The target is the heme-degrading monooxygenase of Shouchella clausii.

Target sequence: MVIVANKTLIRKGEGHKLVKRFDKIGKIEMQKGFLGLEVLVNAKEKEVDEVTISTRWETKADFHAWTKSEAFREAHSGRNARPDYILGNEIEFYDVEVVRMPIAQAQ

Starting antibody Fv, with each chain numbered sequentially: VH: QVQLVQSGAEVKKPGASVKVSCKASGYTSTVNYTHWVRQAPGQGLEWMGRILFLRGDTKYAPRLQDRVTMTRDTSTSTVYMELSSLRSEDTAVYYCARLDGLGKLYWGQGTTVTVSS VL: DVVMTQSPLSLPVTLGQPASISCKSSQSLAALVIPNYLNWFQQRPGQSPRRLIYEASKRASGVPDRFSGSGSGTDFTLKISRVEAEDVGVYYCMQSFDFPRTFGQGTRLEIK

Predicted structure:
């Protein structure tokens, strides 16, 4: 299992613009090996809005297969220019070695 | 307008260290990545690492990470790259490059470092 | 490391003719926030590099419209529609998808 974390530094006060791009379910949710997407905001930064788009996949190959899909192309159609509010962007890859889940609650 | 001015050329002996400065003037932001790229004579470009000016976070090329250190001075808008244990193959022009908050990429003029016995 | 492979490595061109440079990456450069993490740089003789293209297809500020970038995933192309004398230099692709950042070997453009 891998996490692909897209760490983005955004002009202060404009982080909501990137968050809004991901607040709706899309075709990524139907992709093979997709395990989840989270939008993370670091509220402690005073000079910048820090927004991370984190996706989880069964394998790195499943992530790359999605980037070659029509679903990926559709998600990026009409968003071909770098928004002027993005100040910096880096991708980090994490191998997930351990996952611990809550125990289902008894009724 | 942003200008990046690097420190002057240096001649070093094997085993020494060199510290190259890259000072920004004009409009600047603390939210920028400054990259260091070098070019040996007649060769292509090699990425050495980058520093985030805001927090001082660094990432280095793995083959250099035990010899390279990048720092910044927020009061002077200056970034430094130090390379230790110099060898003849470190002879190169060293460039700094800064991505500003509007996505524009600026380059320093380059600093020639010559390592010879 | 992501390997960037350019072709050709040497490109002699007649003035006014088109030029095309290929860049291939050893893995996909596509991701969510930026669809392709691919840049093109030009280095004129004796000068610092400058960025021509970012995000595979976007021209940087001040770059003439005779320069265009295309491609996605692993296959990318820089085109010059009509080569001018000032275009002499070395052209590099660079990926910003993964660390370390890596450049192609460079393509030397020369006027015949």

All structures and changes in binding here are computed predictions, not measurements.

What do the swaps VH L102I and VL V33I mean for binding to the target?

Prediction: Enhanced binding, and this design becomes the current lead. In CDR-L1, the larger VL I33 keeps target N6 and trades I53 for F22 and N89, while neighbouring VL I34 lets go of N89. The extra carbon may fill this partly hydrophobic site better. VH 102, in CDR-H3, only grazes the target before and after.

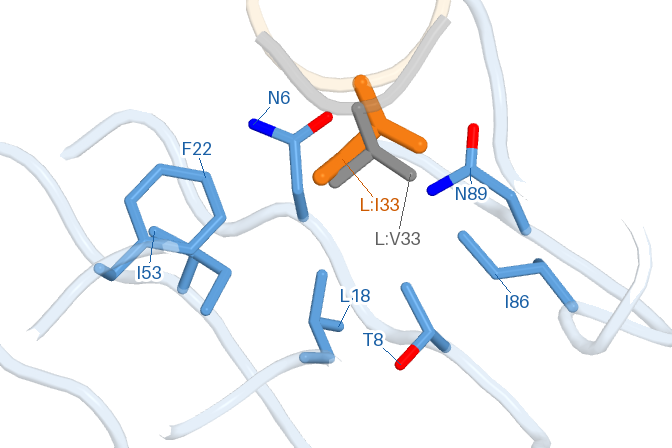
VL V33I among target N6, F22, I53 and N89, with the old side chain gray, the new one orange and target residues blue. Here and below, any dashes link polar atoms that lie close in one sampled model; the text goes by what most predictions agree on, which may be fewer bonds.

Is binding worse or better with VH I102Y and VL P35H?

Prediction: Worse, so neither swap is kept. VL H35 retains the proline's contacts with target F72 and H76, hydrogen-bonds to H76 and reaches A81. VH Y102 finds no stable partner, and VL A30 loses target F72. Added contacts evidently guarantee nothing, though neither swap can be blamed alone.

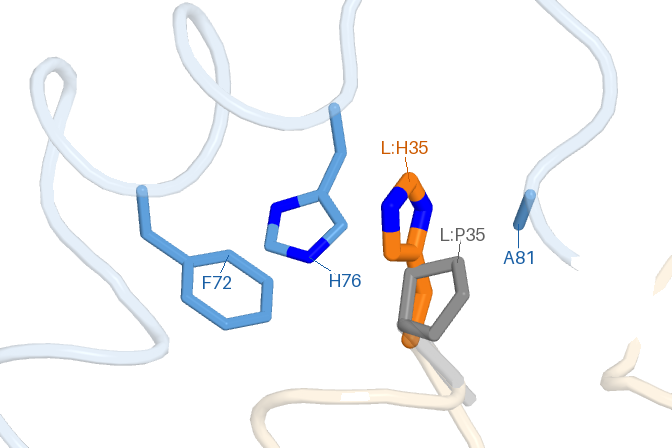
VL P35H beside target F72, H76 and A81.

How does VH I102L alone alter the interaction with the target?

Prediction: It leaves the interaction about the same, and the current lead keeps I102. Isoleucine skims target R82, D84 and I86, whereas leucine makes no lasting contact. Since undoing this swap matters so little, VL V33I probably accounts for the first design's gain.

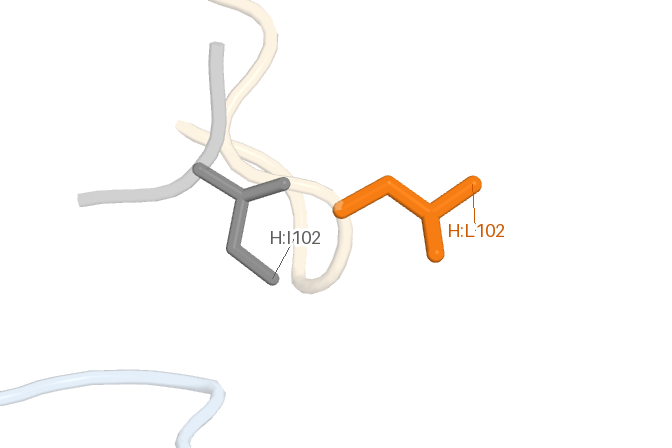
VH I102L, with the old binder laid onto the new pose and no target residue near enough to draw.

Does combining VH Y33T, L52Y and I102V with VL D98V reduce binding?

Prediction: Yes, it reduces it greatly, and the current lead stands. In the lead, VH Y33 of CDR-H1 lies against target L9, G88 and E90, VH L52 also meets L9, and VL D98 rests on target F93. The new design cannot be placed reliably, so its contacts are unknown. Losing the broad ring at VH 33 is one possible cause.

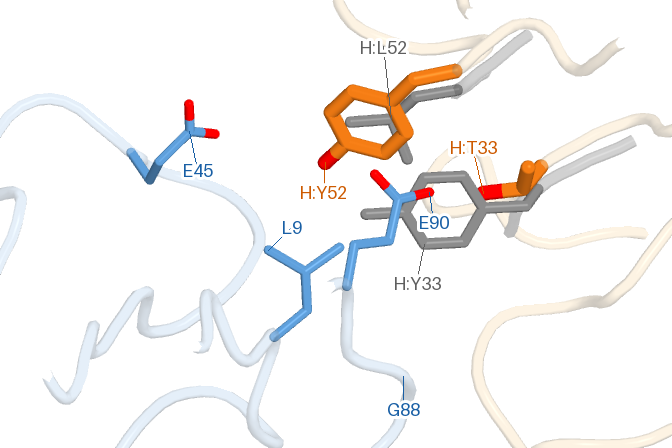
VH Y33T and L52Y near target L9, E45, G88 and E90.

So if I introduce just VL D98M, does binding go down?

Prediction: Yes, it drops, and the aspartate stays. Either side chain at this CDR-L3 position contacts target F93. Elsewhere, VL P35 loses target F72, while the gains include a hydrogen bond from VL Q27 to target K60. These mixed shifts do not explain the drop.

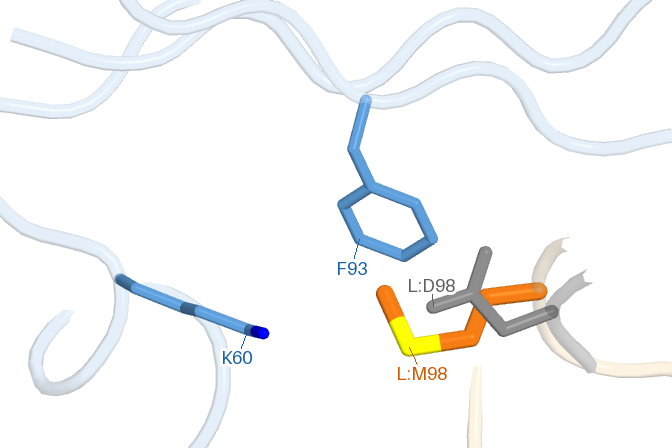
VL D98M with target K60 and F93.

What is the consequence of VL Q27T for binding?

Prediction: Enhanced binding, making this the current lead. The glutamine in CDR-L1 brushes target K60 and H64, and the shorter threonine brushes only H64. Some contacts disappear elsewhere, including that of VL I33 with target F22, so the contacts offer no clear reason for the gain.

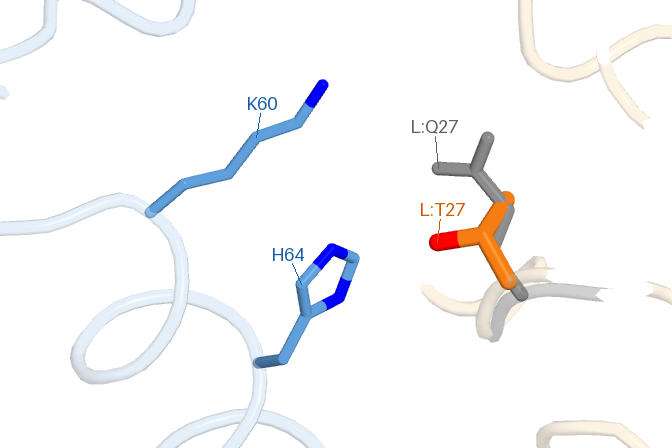
VL Q27T near target K60 and H64.

Is binding worse or better with VH L54G plus VL A30V, A31Y and D98V?

Prediction: Far worse, and all four swaps are dropped. In the current lead, VH L54 leans on target E45 and E47, VL A30 sits against target T67 and F72, and VL A31 lies near target N6, F63, H76 and I91. No dependable complex emerges for this design. Larger residues may crowd CDR-L1 against the target's helices, while glycine removes the VH 54 side chain altogether.

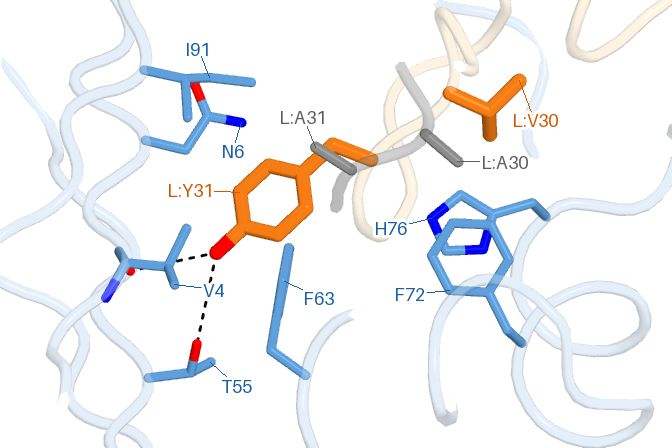
VL A31Y and A30V among target N6, F63, F72, H76 and I91.

How do VL T27Q, A31G, I34V and D98V together alter the interaction?

Prediction: They leave it essentially unaltered, so the current lead is retained. VL G31 makes a backbone hydrogen bond to target H76, VL V34 has a looser hold on target R82 than isoleucine has, and VL V98 still meets target F93. Gains and losses may cancel. Valine at VL 98 is tolerated, at least in this company.

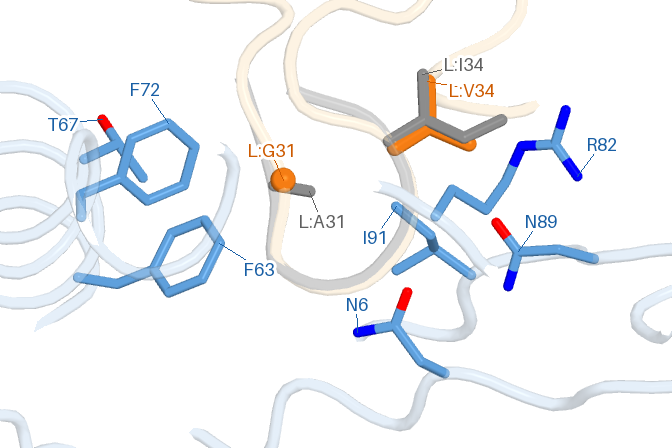
VL A31G and I34V with target N6, F72, R82 and N89.

Does VH R55Y, together with VL A30Q, F97Y and D98L, reduce binding?

Prediction: Yes, sharply, and nothing is carried forward. VH R55 in CDR-H2 forms salt bridges with target E45 and E50. Tyrosine can hydrogen-bond to E45 but has no positive charge to offer. VL Y97 keeps target I91 and F93 but loses F63 and H64, while VL 30 and 98 keep their partners. Lost charge pairing and poorer aromatic packing are both plausible causes.

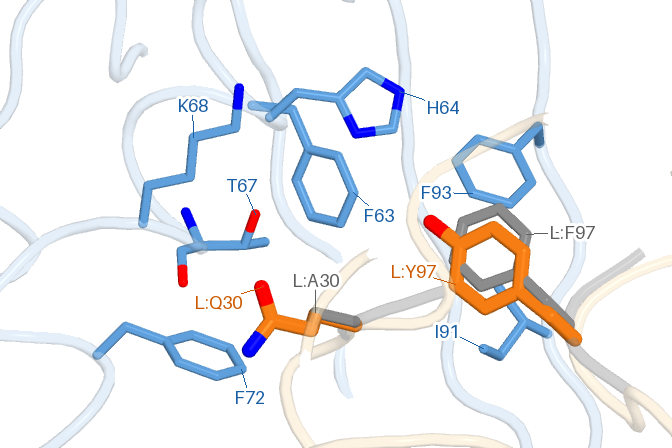
VL F97Y and A30Q beside target F63, H64, T67, F72, I91 and F93.

If I introduce VH G101Q with VL A31S, I33D and F99N, does binding go down?

Prediction: Yes, it drops steeply, leaving the current lead in place. There, VL I33 nestles against target N6, T8 and N89, VL F99 contacts target E90, and the two small residues touch the target only lightly. The new design's position is too uncertain to assign contacts. Putting a carboxylate where isoleucine fits could be costly, because the charge would have to shed water, but that swap is not isolated.

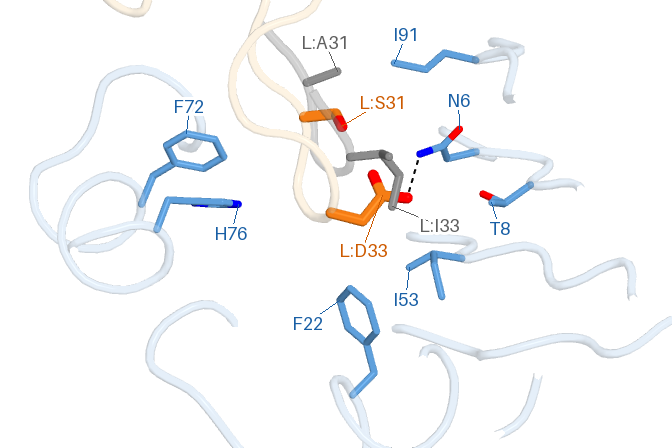
VL I33D and A31S among target N6, T8, F22, I53 and H76.

What does VL D98M do to binding now that the current lead carries VL T27?

Prediction: Probably reduced binding, so VL D98 stays. Methionine again preserves the contact with target F93, and VL P35 again loses target F72. The repeat hints at an indirect effect on CDR-L1, although the link is uncertain.

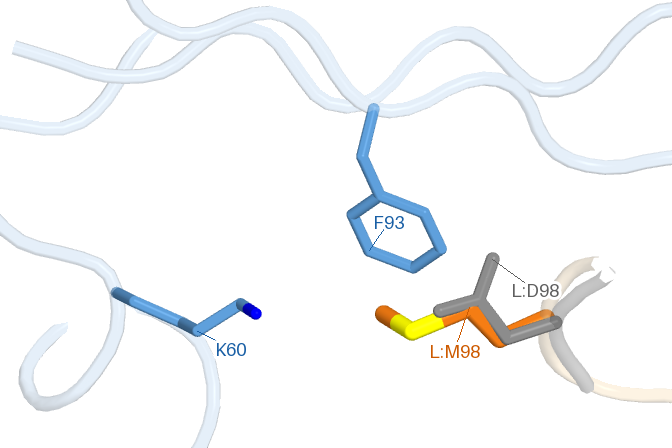
VL D98M beside target F93 and K60.

Is binding worse or better with VH Y33T and VL A30P?

Prediction: Much worse, and the pair is discarded. In the current lead, VH Y33 lies against target E90 and VL A30 against target T67 and F72. After the swaps, no trustworthy arrangement is found. Threonine lacks tyrosine's reach, and proline restricts the backbone and removes its amide hydrogen, so either swap could be responsible.

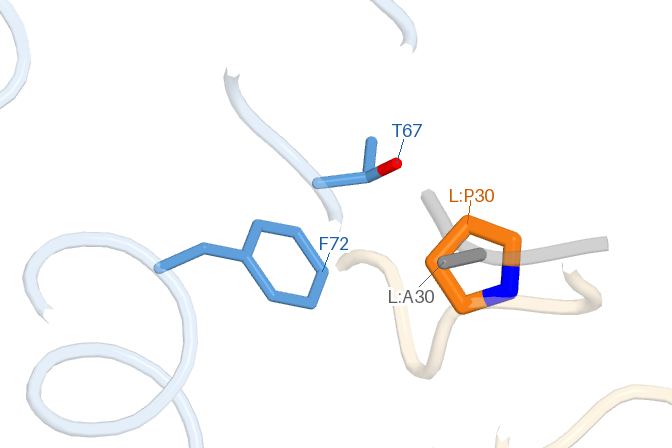
VL A30P next to target T67 and F72.

How do VH Y33W, R50N and L54R, with VL K58Y, alter the interaction?

Prediction: The interaction is greatly diminished, and the current lead is unchanged. VH N50 gives up the arginine's salt bridge to target E90, and VH R54 finds no steady partner where leucine meets target E45 and E47. VH W33 spreads over target K7, L9 and E90, and VL Y58 in CDR-L2 engages target A81 and R82. The added aromatic contact apparently cannot offset the losses, which include the hydrogen bond from VH T30 to target E47.

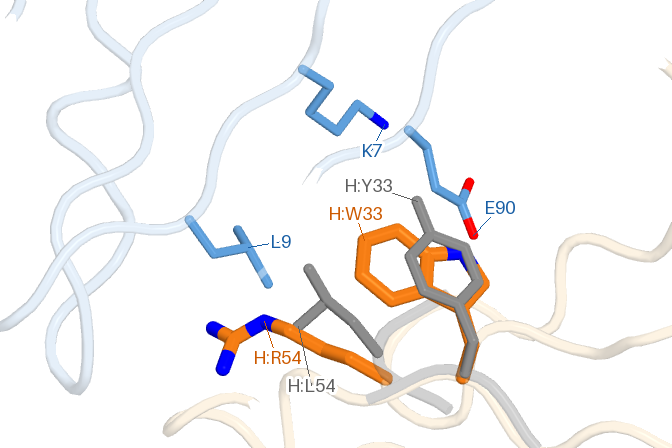
VH Y33W and L54R with target K7, L9 and E90, the old binder laid onto the new pose.

Do VH Y33K and G101I reduce binding?

Prediction: Yes, by a wide margin, so neither is kept. VH K33 forms a salt bridge with target E90, and VH I101 presses on target L87, which glycine only skirts. However, VH V31 and L52 both lose target L9, and V31 also loses L87. The new contacts may come at the expense of an existing hydrophobic patch.

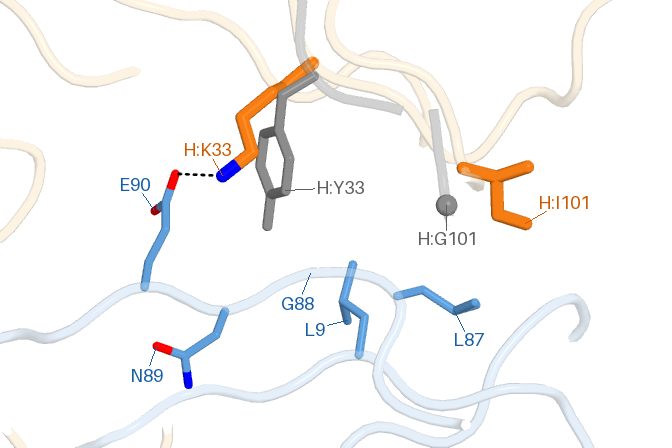
VH Y33K and G101I near target L9, L87, G88 and E90.

So if I introduce VH L52Y and D100E with VL T27Q and P35G, does binding go down?

Prediction: No, it goes up slightly, and this design becomes the current lead. VH Y52 takes over leucine's contact with target L9. VH 100 and VL 27 remain marginal, and VL G35 touches target F72 and H76 more lightly than proline. Elsewhere, VH Y33 regains target L9, VH I102 reaches target G88, and the backbone hydrogen bond of VL L32 moves from target H76 to N6. The loops may settle a little better, but no single swap earns the credit.

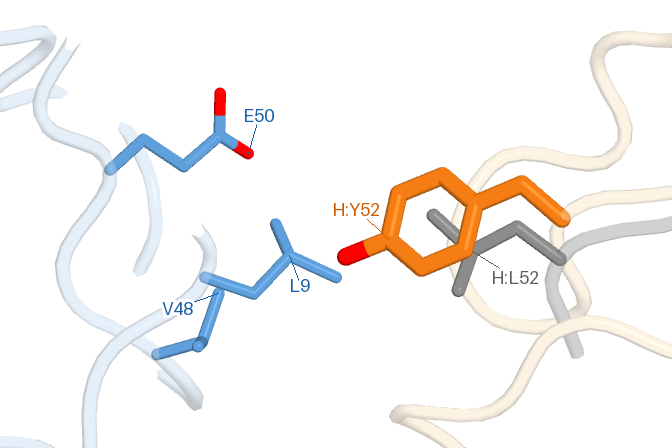
VH L52Y beside target L9, V48 and E50.

This design is the best overall, and is predicted to bind far better than the start. It carries VH L52Y, D100E and L102I and VL V33I and P35G, with VL 27 back to glutamine.

Final sequence: VH: QVQLVQSGAEVKKPGASVKVSCKASGYTSTVNYTHWVRQAPGQGLEWMGRIYFLRGDTKYAPRLQDRVTMTRDTSTSTVYMELSSLRSEDTAVYYCARLEGIGKLYWGQGTTVTVSS VL: DVVMTQSPLSLPVTLGQPASISCKSSQSLAALIIGNYLNWFQQRPGQSPRRLIYEASKRASGVPDRFSGSGSGTDFTLKISRVEAEDVGVYYCMQSFDFPRTFGQGTRLEIK

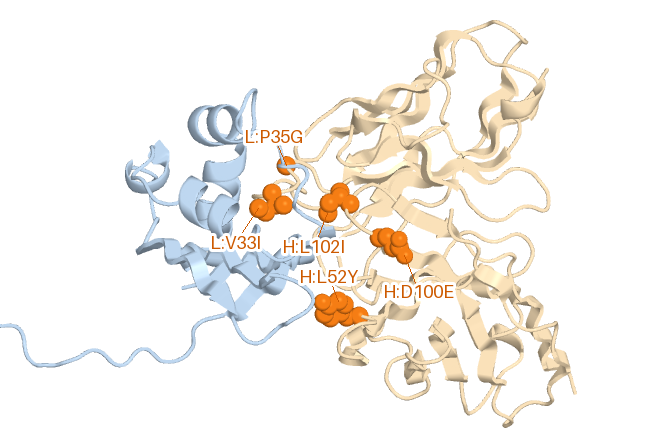
The whole final complex, with the target pale blue, the binder pale orange and side chains that differ from the start as orange spheres.

What, then, does this target want from a binder? On VH, the predictions favor positive side chains facing its glutamates: R50 for target E90, R55 for E45 and E50, and the untested K59 for E92. Alongside these, VH V31, Y33 and a leucine or tyrosine at 52 cover target L9.

On VL, they favor a hydrophobic CDR-L1, with L32 against target I53 and W66, and isoleucine rather than valine at VL 33, by target N6, T8 and N89. The best designs keep VL 30 and 31 small, VL Y37 hydrogen-bonded to target N6 and N89, and VL F97 among target F63, H64, I91 and F93.

The predictions disfavor methionine at VL 98. They also disfavor designs that replace VH Y33, remove the CDR-H2 arginines, enlarge VH G101 or VL A30 and A31, or put an acid at VL 33, although each of those warnings rests on swaps made in combination.